A surface that mixes charged side chains, exposed loop backbone and aromatic rings poses an awkward chemical problem. Its polar groups are already well served by water, so a binder must replace the hydrogen bonds it displaces while also fitting around the rings. Our site is such a surface, on a thioredoxin family protein from a Flavobacteriales bacterium, and our binder is a nanobody.

Target sequence: MKIIDYKKIWDNAMTYPSYRELIDRLIEEGKSTGPDQSQSLVDYTALNAQRMKRIDKTYHPNQALIETLSKLKGKVLVLTITESWCGDAAQIVPVASALLDQVGTPSRLVLRDENLDLIDQHLTNGGRSIPVVIVLDAKSLNVISTWGPRPAEVQKMVMDYKSLPEPKSPYSEFSKQVQLWYAKDKYQSIERELSELLAQNIG

Starting nanobody: QVQLVESGGGLVQVGGSLRLSCVVSGSYSPPSLMGWYRQAPGKRREMVADIMEGGSADYAGSVKGRFTISRDNAKKTSYLQMNNVKPEDTGVYYCRLDADGAYWGQGTQVTVSS

Computed backbone of the complex, before any changes:
């Protein structure tokens, strides 16, 4: 098992504005994050940028929650593993970033495909699924907890779809249902689950 | 017409390794999920692994840590690297493309001998 240097990763990690600037530049160049520059990932990157822009404008963290979670000040850092082409990350990263910013907890982002040793310490069902939200102790940089890749309800939807017998609706139609779920949930499940993850550290 | 062609099946000794490949031809609409399923004699076909276009993968519990799925989007190919194989891994392995429809390969036999 390789030892992860979280201080080095943290010191080189992006802020959310820097991540958005990177994505905007890549879109202008017809590119995606990561080594896979296939047209589908390039197209997802552009679509996801529009999703994140919309969330930046519409998500407003719950004020009572901000007051409660502000007690975390100085106790934790949050490191999130992401890529521009990931649809779940496009929903989760802007919400997490806005919440943590208002709570006063430092939050930074790294790309999965530049940090393979890191993602291999945080596998989901044996796979390199993203996003992964990692809560670090602010002093030791020990991993306290992790969350991801999806809110529990949508993760269940995905697993249920994969277990459905044939014939079933195509994956392209199922993928639209997942996006519709995020739209109808209006960030509530993301906010709740991340808040529960963070609240474990109050006190 | 979307067609899936598997290769790489065969006989492998317990503890050995085998690499399966699946090449997709024809046109389909993204997003897509590529996967490998298997069927042992007298059992139902079960998921082994699947992988999204960006490389996020899921595995059955019985193969975690031993099998790795990958895909090459430019070549429209998925791969299943099978390491440390066990007798329980014996079966017919089918590749699957799930996109604007569900497409299956013909299957390739993997036999694990002691």
């Amino acid at each position: 098992m390789k030892i992860i240097d979280y201080k080095k990763i943290w010191d080189n990690a992006m802020t959310y504005p820097s991540y958005r600037e990177l994505i905007d530049r890549l879109i202008e160049e017809g590119k995606s994050t990561g080594p896979d520059q296939s047209q589908s990932l390039v197209d997802y990157t552009a679509l996801n940028a529009q999703r994140m822009k919309r969330i930046d404008k519409t998500y407003h963290p719950n004020q009572a929650l901000i007051e409660t979670l502000s007690k975390l000040k100085g106790k934790v850092l949050v490191l999130t593993i992401t890529e521009s082409w990931c649809g779940d990350a496009a929903q989760i990263v802007p919400v997490a970033s806005a919440l943590l910013d208002q709570v006063g907890t430092p939050s930074r982002l790294v790309l999965r495909d530049e940090n393979l040793d890191l993602i291999d310490q945080h596998l989901t069902n044996g796979g390199r699924s993203i996003p992964v939200v990692i809560v670090l102790d602010a002093k030791s940089l020990n991993v306290i907890s992790t969350w991801g890749p999806r809110p529990a309800e949508v993760q269940k939807m995905v697993m249920d779809y994969k277990s459905l017998p044939e014939p079933k609706s195509p994956y392209s139609e199922f993928s639209k249902q997942v996006q519709l779920w995020y739209a109808k949930d209006k960030y509530q499940s993301i906010e709740r689950e991340l808040s529960e993850l963070l609240a474990q550290n109050i006190g | 017409q979307v067609q899936l062609v598997e290769s790489g099946g065969g006989l492998v000794q317990v503890g050995g390794s085998l690499r399966l490949s699946c090449v997709v031809s024809g046109s389909y609409s993204p997003p897509s999920l590529m996967g490998w399923y298997r069927q042992a004699p007298g059992k139902r076909r079960e998921m082994v692994a699947d992988i999204m276009e960006g490389g996020s993968a899921d595995y059955a519990g019985s193969v975690k840590g031993r099998f790795t799925i990958s895909r090459d989007n430019a070549k429209k190919t998925s791969y299943l690297q099978m390491n440390n194989v066990k007798p329980e891994d014996t079966g017919v392995y089918y590749c699957r493309l799930d996109a604007d429809g569900a497409y299956w390969g013909q299957g390739t036999q993997v036999t694990v001998s002691s």

Every structure and outcome here comes from computational prediction, with no experimental check. Residues are numbered sequentially along each chain, without an antibody numbering scheme.

At the start, the binder's CDR1 and CDR3 loops meet target Y171 and S172, while CDR2 reaches target Y44, R112, K162 and the loop from N125 to S129. Each step makes one substitution in the binder and is compared with the parent, the best design so far.

What happens if S32A removes a hydroxyl from CDR1?

Prediction: a loss. The serine only grazes target Y44 and Y171, and alanine makes no consistent contact, although binder P30 now rests against target S40. Such small changes do not readily explain the result. The starting design remains the parent.

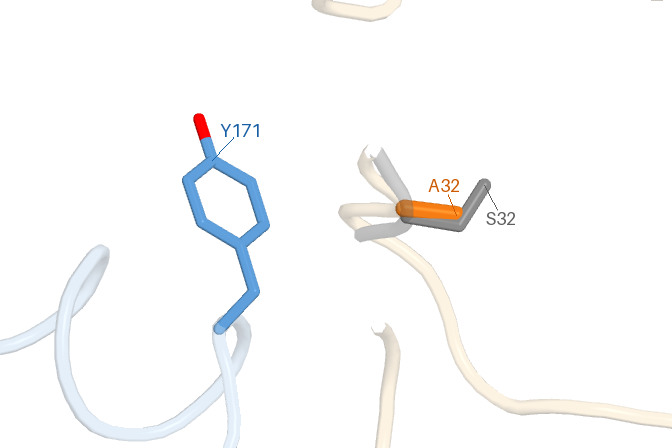
S32A near target Y171, with the old side chain in gray, the new one in orange and target residues in blue. Each close-up shows one of several predicted models, with close polar atoms joined by dashes; the text goes by what most predictions agree on, which may be fewer bonds.

Next door, what does the aromatic ring of L33F do?

Prediction: this is a loss. Leucine lies against target Y171. Phenylalanine keeps that contact and also reaches target K162, while binder P30 again meets target S40. More contact need not mean a better fit, and the rigid ring may be awkward so close to the lysine that pairs with binder D50 and D58.

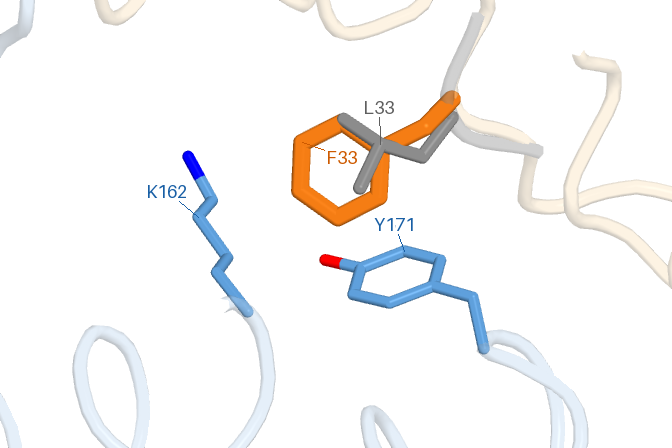
L33F with target K162 and Y171.

In CDR3, how does R96Y fare?

Prediction: it brings a loss. Arginine forms a salt bridge with target E166, despite the like charge of target K168 nearby. Tyrosine finds no lasting partner, and the binder adopts a different pose. The charge pair probably helps set the orientation.

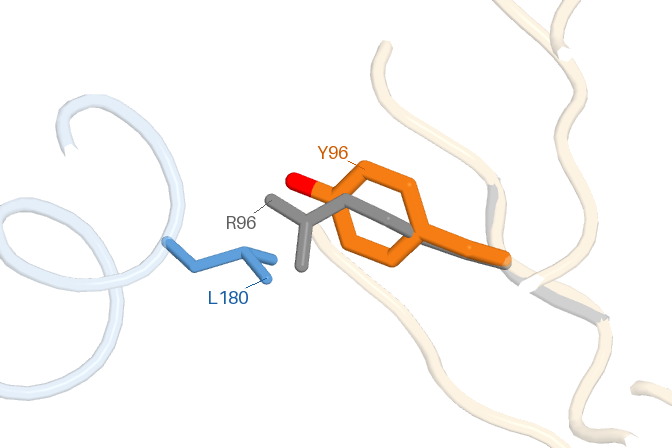
R96Y near target L180, with the old binder laid onto the new pose.

What if G55Q adds a polar side chain to CDR2?

Prediction: a loss follows. Glycine hardly reaches target R112, whereas glutamine hydrogen-bonds to it. That bond uses the binder's backbone, however, so the new side chain has no partner of its own. Glycine's freedom to bend may be worth more here.

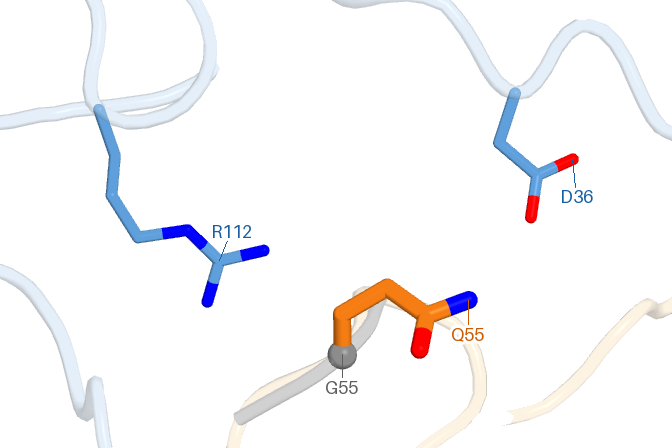
G55Q with target D36 and R112.

And G54L, at the neighboring glycine?

Prediction: a large loss. The backbone of G54 hydrogen-bonds to target R112, and with leucine the binder has no reliable pose. We cannot read new contacts from that, but the position may lack room for a side chain or need a bend that glycine makes easily.

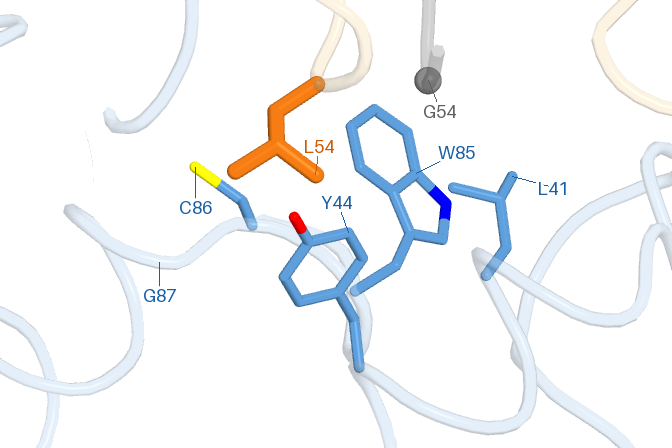
G54L with target L41, Y44, W85, C86 and G87.

What does D98L make of the place where CDR3 meets the target's tyrosines?

Prediction: the loss is large. Aspartate rests against target Y171 and hydrogen-bonds both to its backbone and to target Y161. Leucine is similar in shape but cannot accept those bonds, a likely reason that no dependable pose emerges.

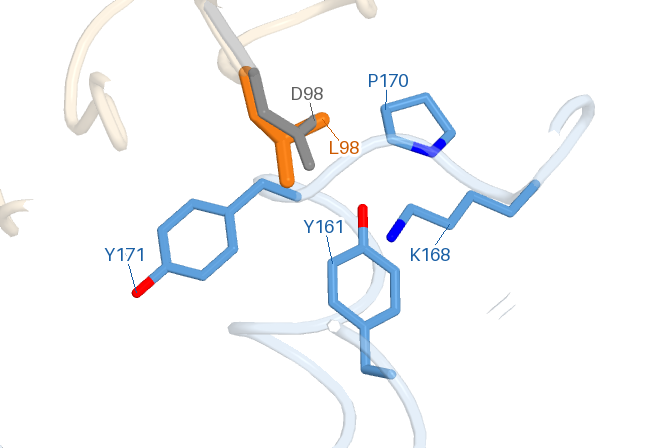
D98L with target Y161, K168, P170 and Y171, the variant laid onto the earlier design's pose.

How much difference does the one methyl group of S56T make?

Prediction: enough for a large loss. Both residues touch target S129, and binder D58 even gains a hydrogen bond to target N125. The contacts leave this unexplained, though threonine's branch so close to the backbone could strain CDR2.

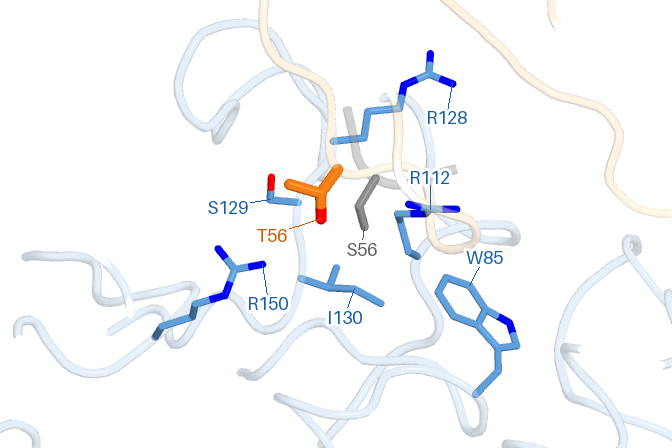
S56T with target W85, R112, R128, S129, I130 and R150.

What comes of placing a charge in CDR2 with A57D?

Prediction: a gain. Alanine only brushes target T124, G127, R128 and S129. Aspartate settles against G127 and hydrogen-bonds to the backbone of R128, and a short carboxylate is a natural partner for an exposed backbone NH. Elsewhere, binder P30 meets target S40 and the backbone of binder G55 bonds to target R112, while binder S56 leaves target S129. A57D is carried forward in the new parent.

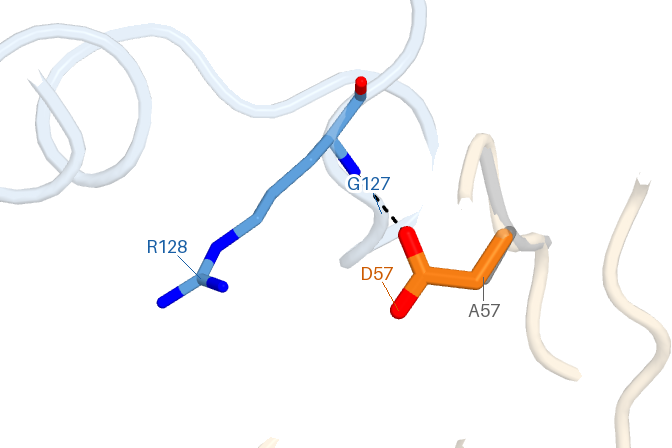
A57D with target G127 and R128.

Back in CDR1, what about the polar substitution L33N?

Prediction: it amounts to a loss. Asparagine still touches target Y171 but gains no hydrogen bond to it. Taken with L33F, this suggests that the spot beside the ring suits a medium-sized aliphatic side chain.

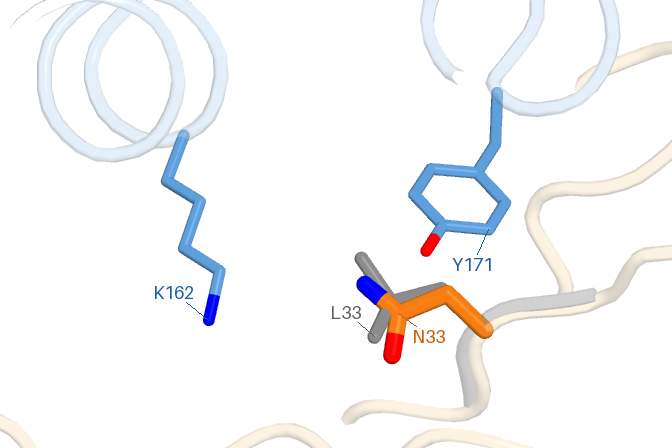
L33N with target K162 and Y171.

How does the branched, hydrophobic side chain of G55I behave?

Prediction: a large loss results. Isoleucine keeps the backbone bond to target R112 and adds contact with target W85 and C86, while binder S56 bonds to target S129. But binder P30 leaves target S40, and binder Y59 gives up its backbone bond with target N125. As with glutamine, a side chain here seems to disturb how CDR2 sits.

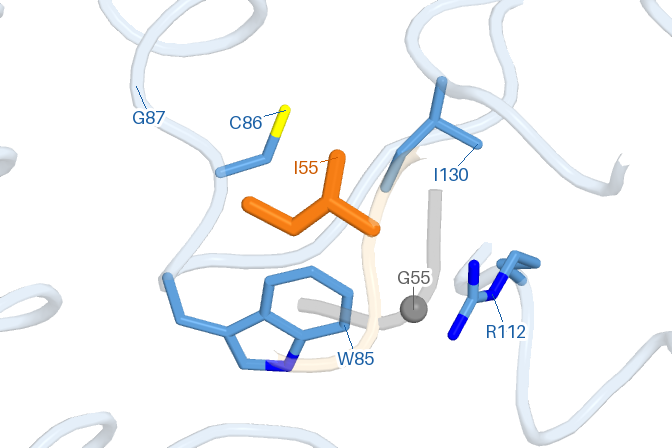
G55I with target W85, C86, G87, R112 and I130, the old binder laid onto the new pose.

What if D58Q exchanges an acid for an amide?

Prediction: we get a large loss. Aspartate makes a salt bridge with target K162, whereas the neutral glutamine merely lies against it. Binder D50 also pairs with this lysine, but one acid is apparently no replacement for both.

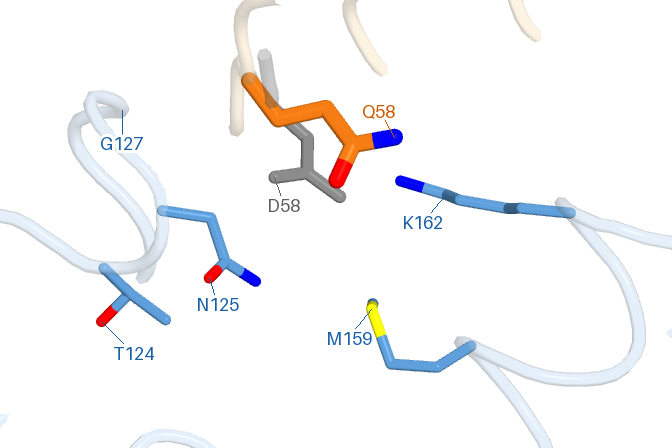
D58Q with target T124, N125, G127, M159 and K162.

How does a ring fare at position 32, with S32Y?

Prediction: it gives a gain. Serine skims target Y44 and Y171, and tyrosine skims only Y171. Elsewhere, binder D58 gains a hydrogen bond to target N125, and binder G55 loses its bond to target R112. The tyrosine's own contacts do not explain the gain, so it may act through the shape of CDR1. S32Y joins A57D in the parent.

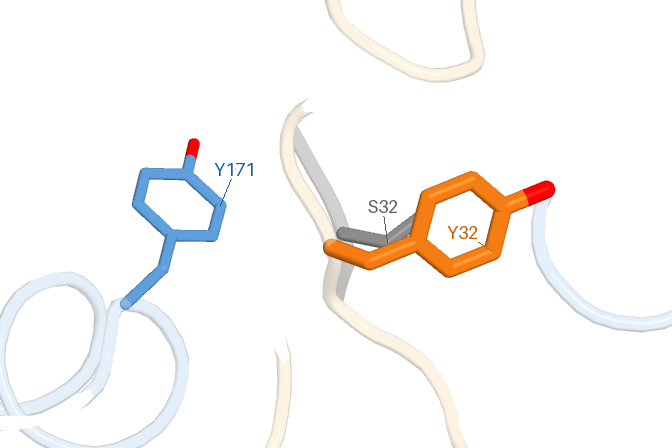
S32Y with target Y171.

What does S29G do, further along the same loop?

Prediction: the outcome is a large loss. Neither residue holds a contact with the target, yet binder E53 loses its hydrogen bond and packing with target Y44 and moves against target L41. A more flexible CDR1 may pass its effect on to CDR2.

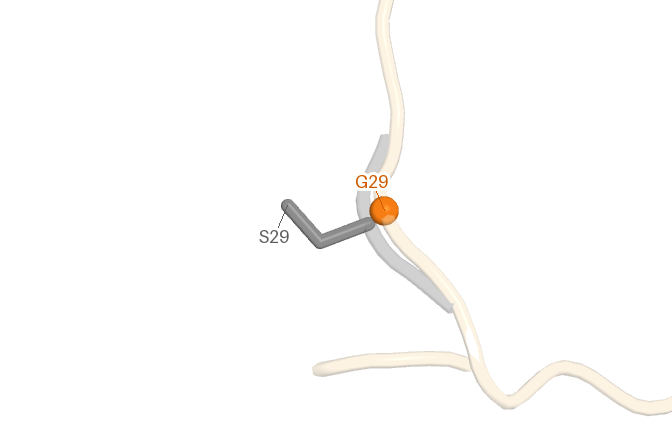
S29G, with no target residue close enough to be drawn.

What follows when Y59E replaces a CDR2 ring with an acid?

Prediction: a loss, and a large one. Tyrosine covers target G126 and G127, while glutamate reaches only G126, though the backbone bond with target N125 survives. Binder E53 trades target Y44 for L41, and binder S56 loses a hydrogen bond to target R112. New backbone bonds from binder G55 to target R112 and from binder D57 to target S129 do not compensate. A flat ring probably suits these glycines, whose backbone lies open.

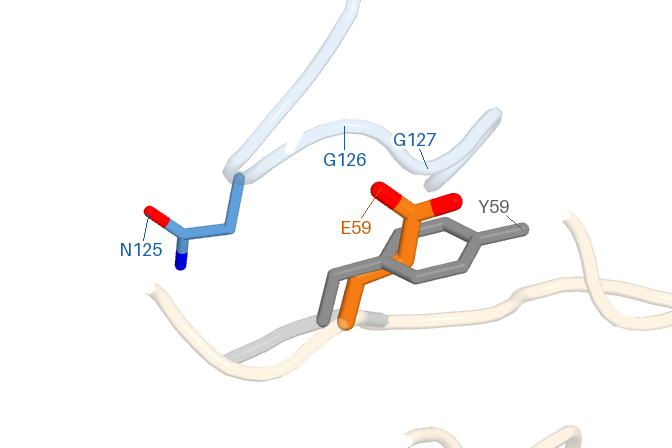
Y59E with target N125, G126 and G127.

With Y32 in place, what does the reversal D57A do?

Prediction: it causes a large loss. The bond to the backbone of target R128 and the close fit on G127 give way to glancing contacts. Binder D58 gains packing on target K162, but both it and binder Y59 lose their bonds with target N125. The aspartate seems to hold its neighbors against the target loop.

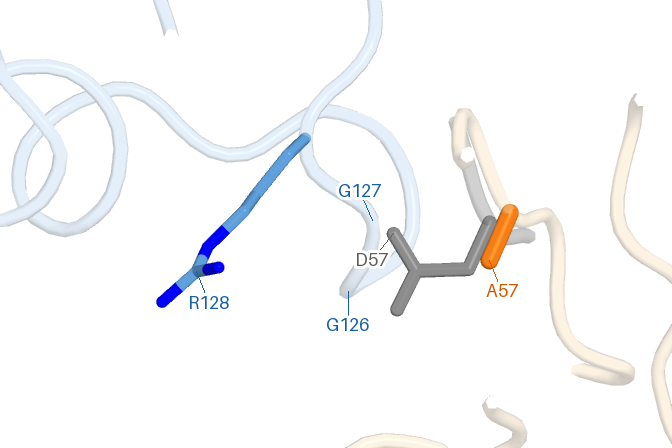
D57A with target G126, G127 and R128.

How does G54L fare on the present parent?

Prediction: once more, a large loss. Glycine's backbone bond to target R112 is replaced by no trustworthy pose at all. The same result in two backgrounds suggests a local constraint.

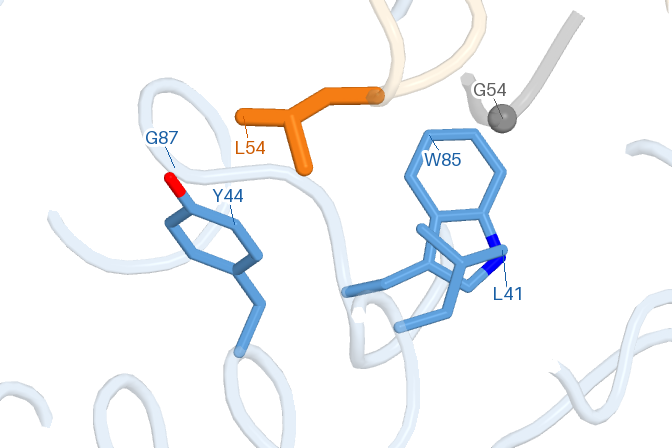
G54L with target L41, Y44, W85 and G87.

What happens when D57P puts a proline into CDR2?

Prediction: the substitution is a large loss. Proline has no side-chain acceptor for the backbone of target R128, and it restricts the binder's own backbone. Either could explain why the pose becomes uncertain.

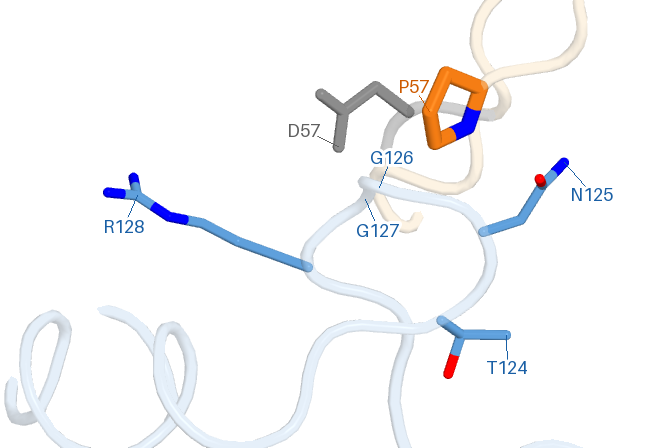
D57P with target T124, N125, G126, G127 and R128.

What does E53L do beside the target helix that carries Y44?

Prediction: a large loss. Glutamate hydrogen-bonds to target S40 and Y44 and lies against the Y44 ring. Leucine touches both, and target L41 too, but cannot bond to either hydroxyl. Binder D58 and Y59 also lose their bonds with target N125, so E53 may help position the whole loop.

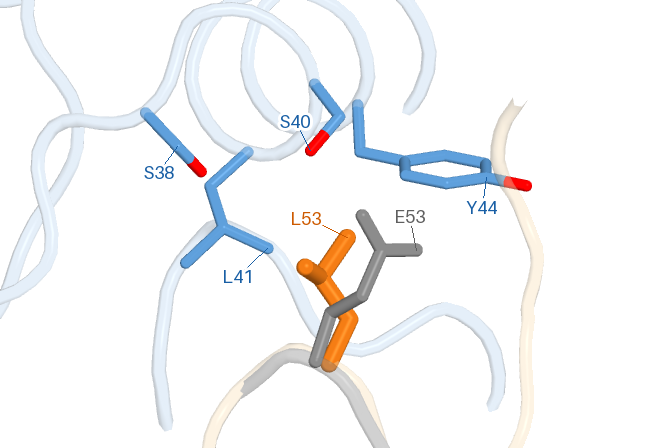
E53L with target S38, S40, L41 and Y44.

The best design overall carries A57D and S32Y. It shows a large predicted gain over the start, and its modelled interface is confident.

Final nanobody: QVQLVESGGGLVQVGGSLRLSCVVSGSYSPPYLMGWYRQAPGKRREMVADIMEGGSDDYAGSVKGRFTISRDNAKKTSYLQMNNVKPEDTGVYYCRLDADGAYWGQGTQVTVSS

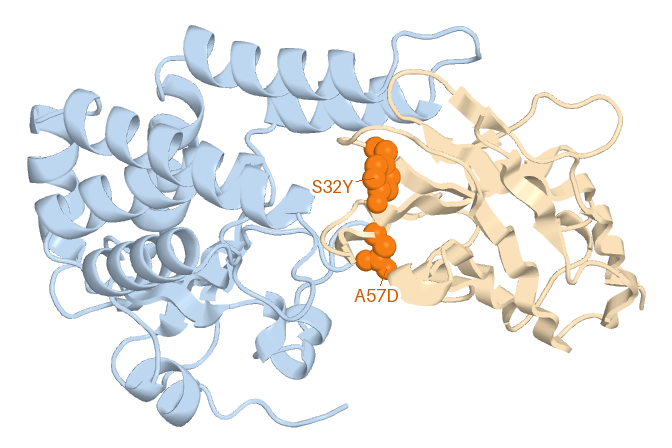
The whole final complex, with the target in pale blue, the binder in pale orange and the side chains that differ from the start as orange spheres.

So what does this target want? The predictions favor acidic side chains with specific partners: binder E53 for target S40 and Y44, D57 for the backbone of target R128, D58 alongside D50 for target K162, and D98 for target Y161 and the backbone of Y171. A positive charge at binder position 96 suits target E166. For packing, they favor binder L33 against target Y171 and the ring of binder Y59 over target G126 and G127.

They also favor residues that probably shape the binder's loops: glycine at 54 and 55, serine at 29 and 56, and tyrosine at 32. They argue against neutralizing the paired charges, adding bulk at 54 to 56, placing proline at 57, or trading hydrogen bonds for hydrophobic contact. On this surface, an extra contact alone is a poor guide to a predicted gain.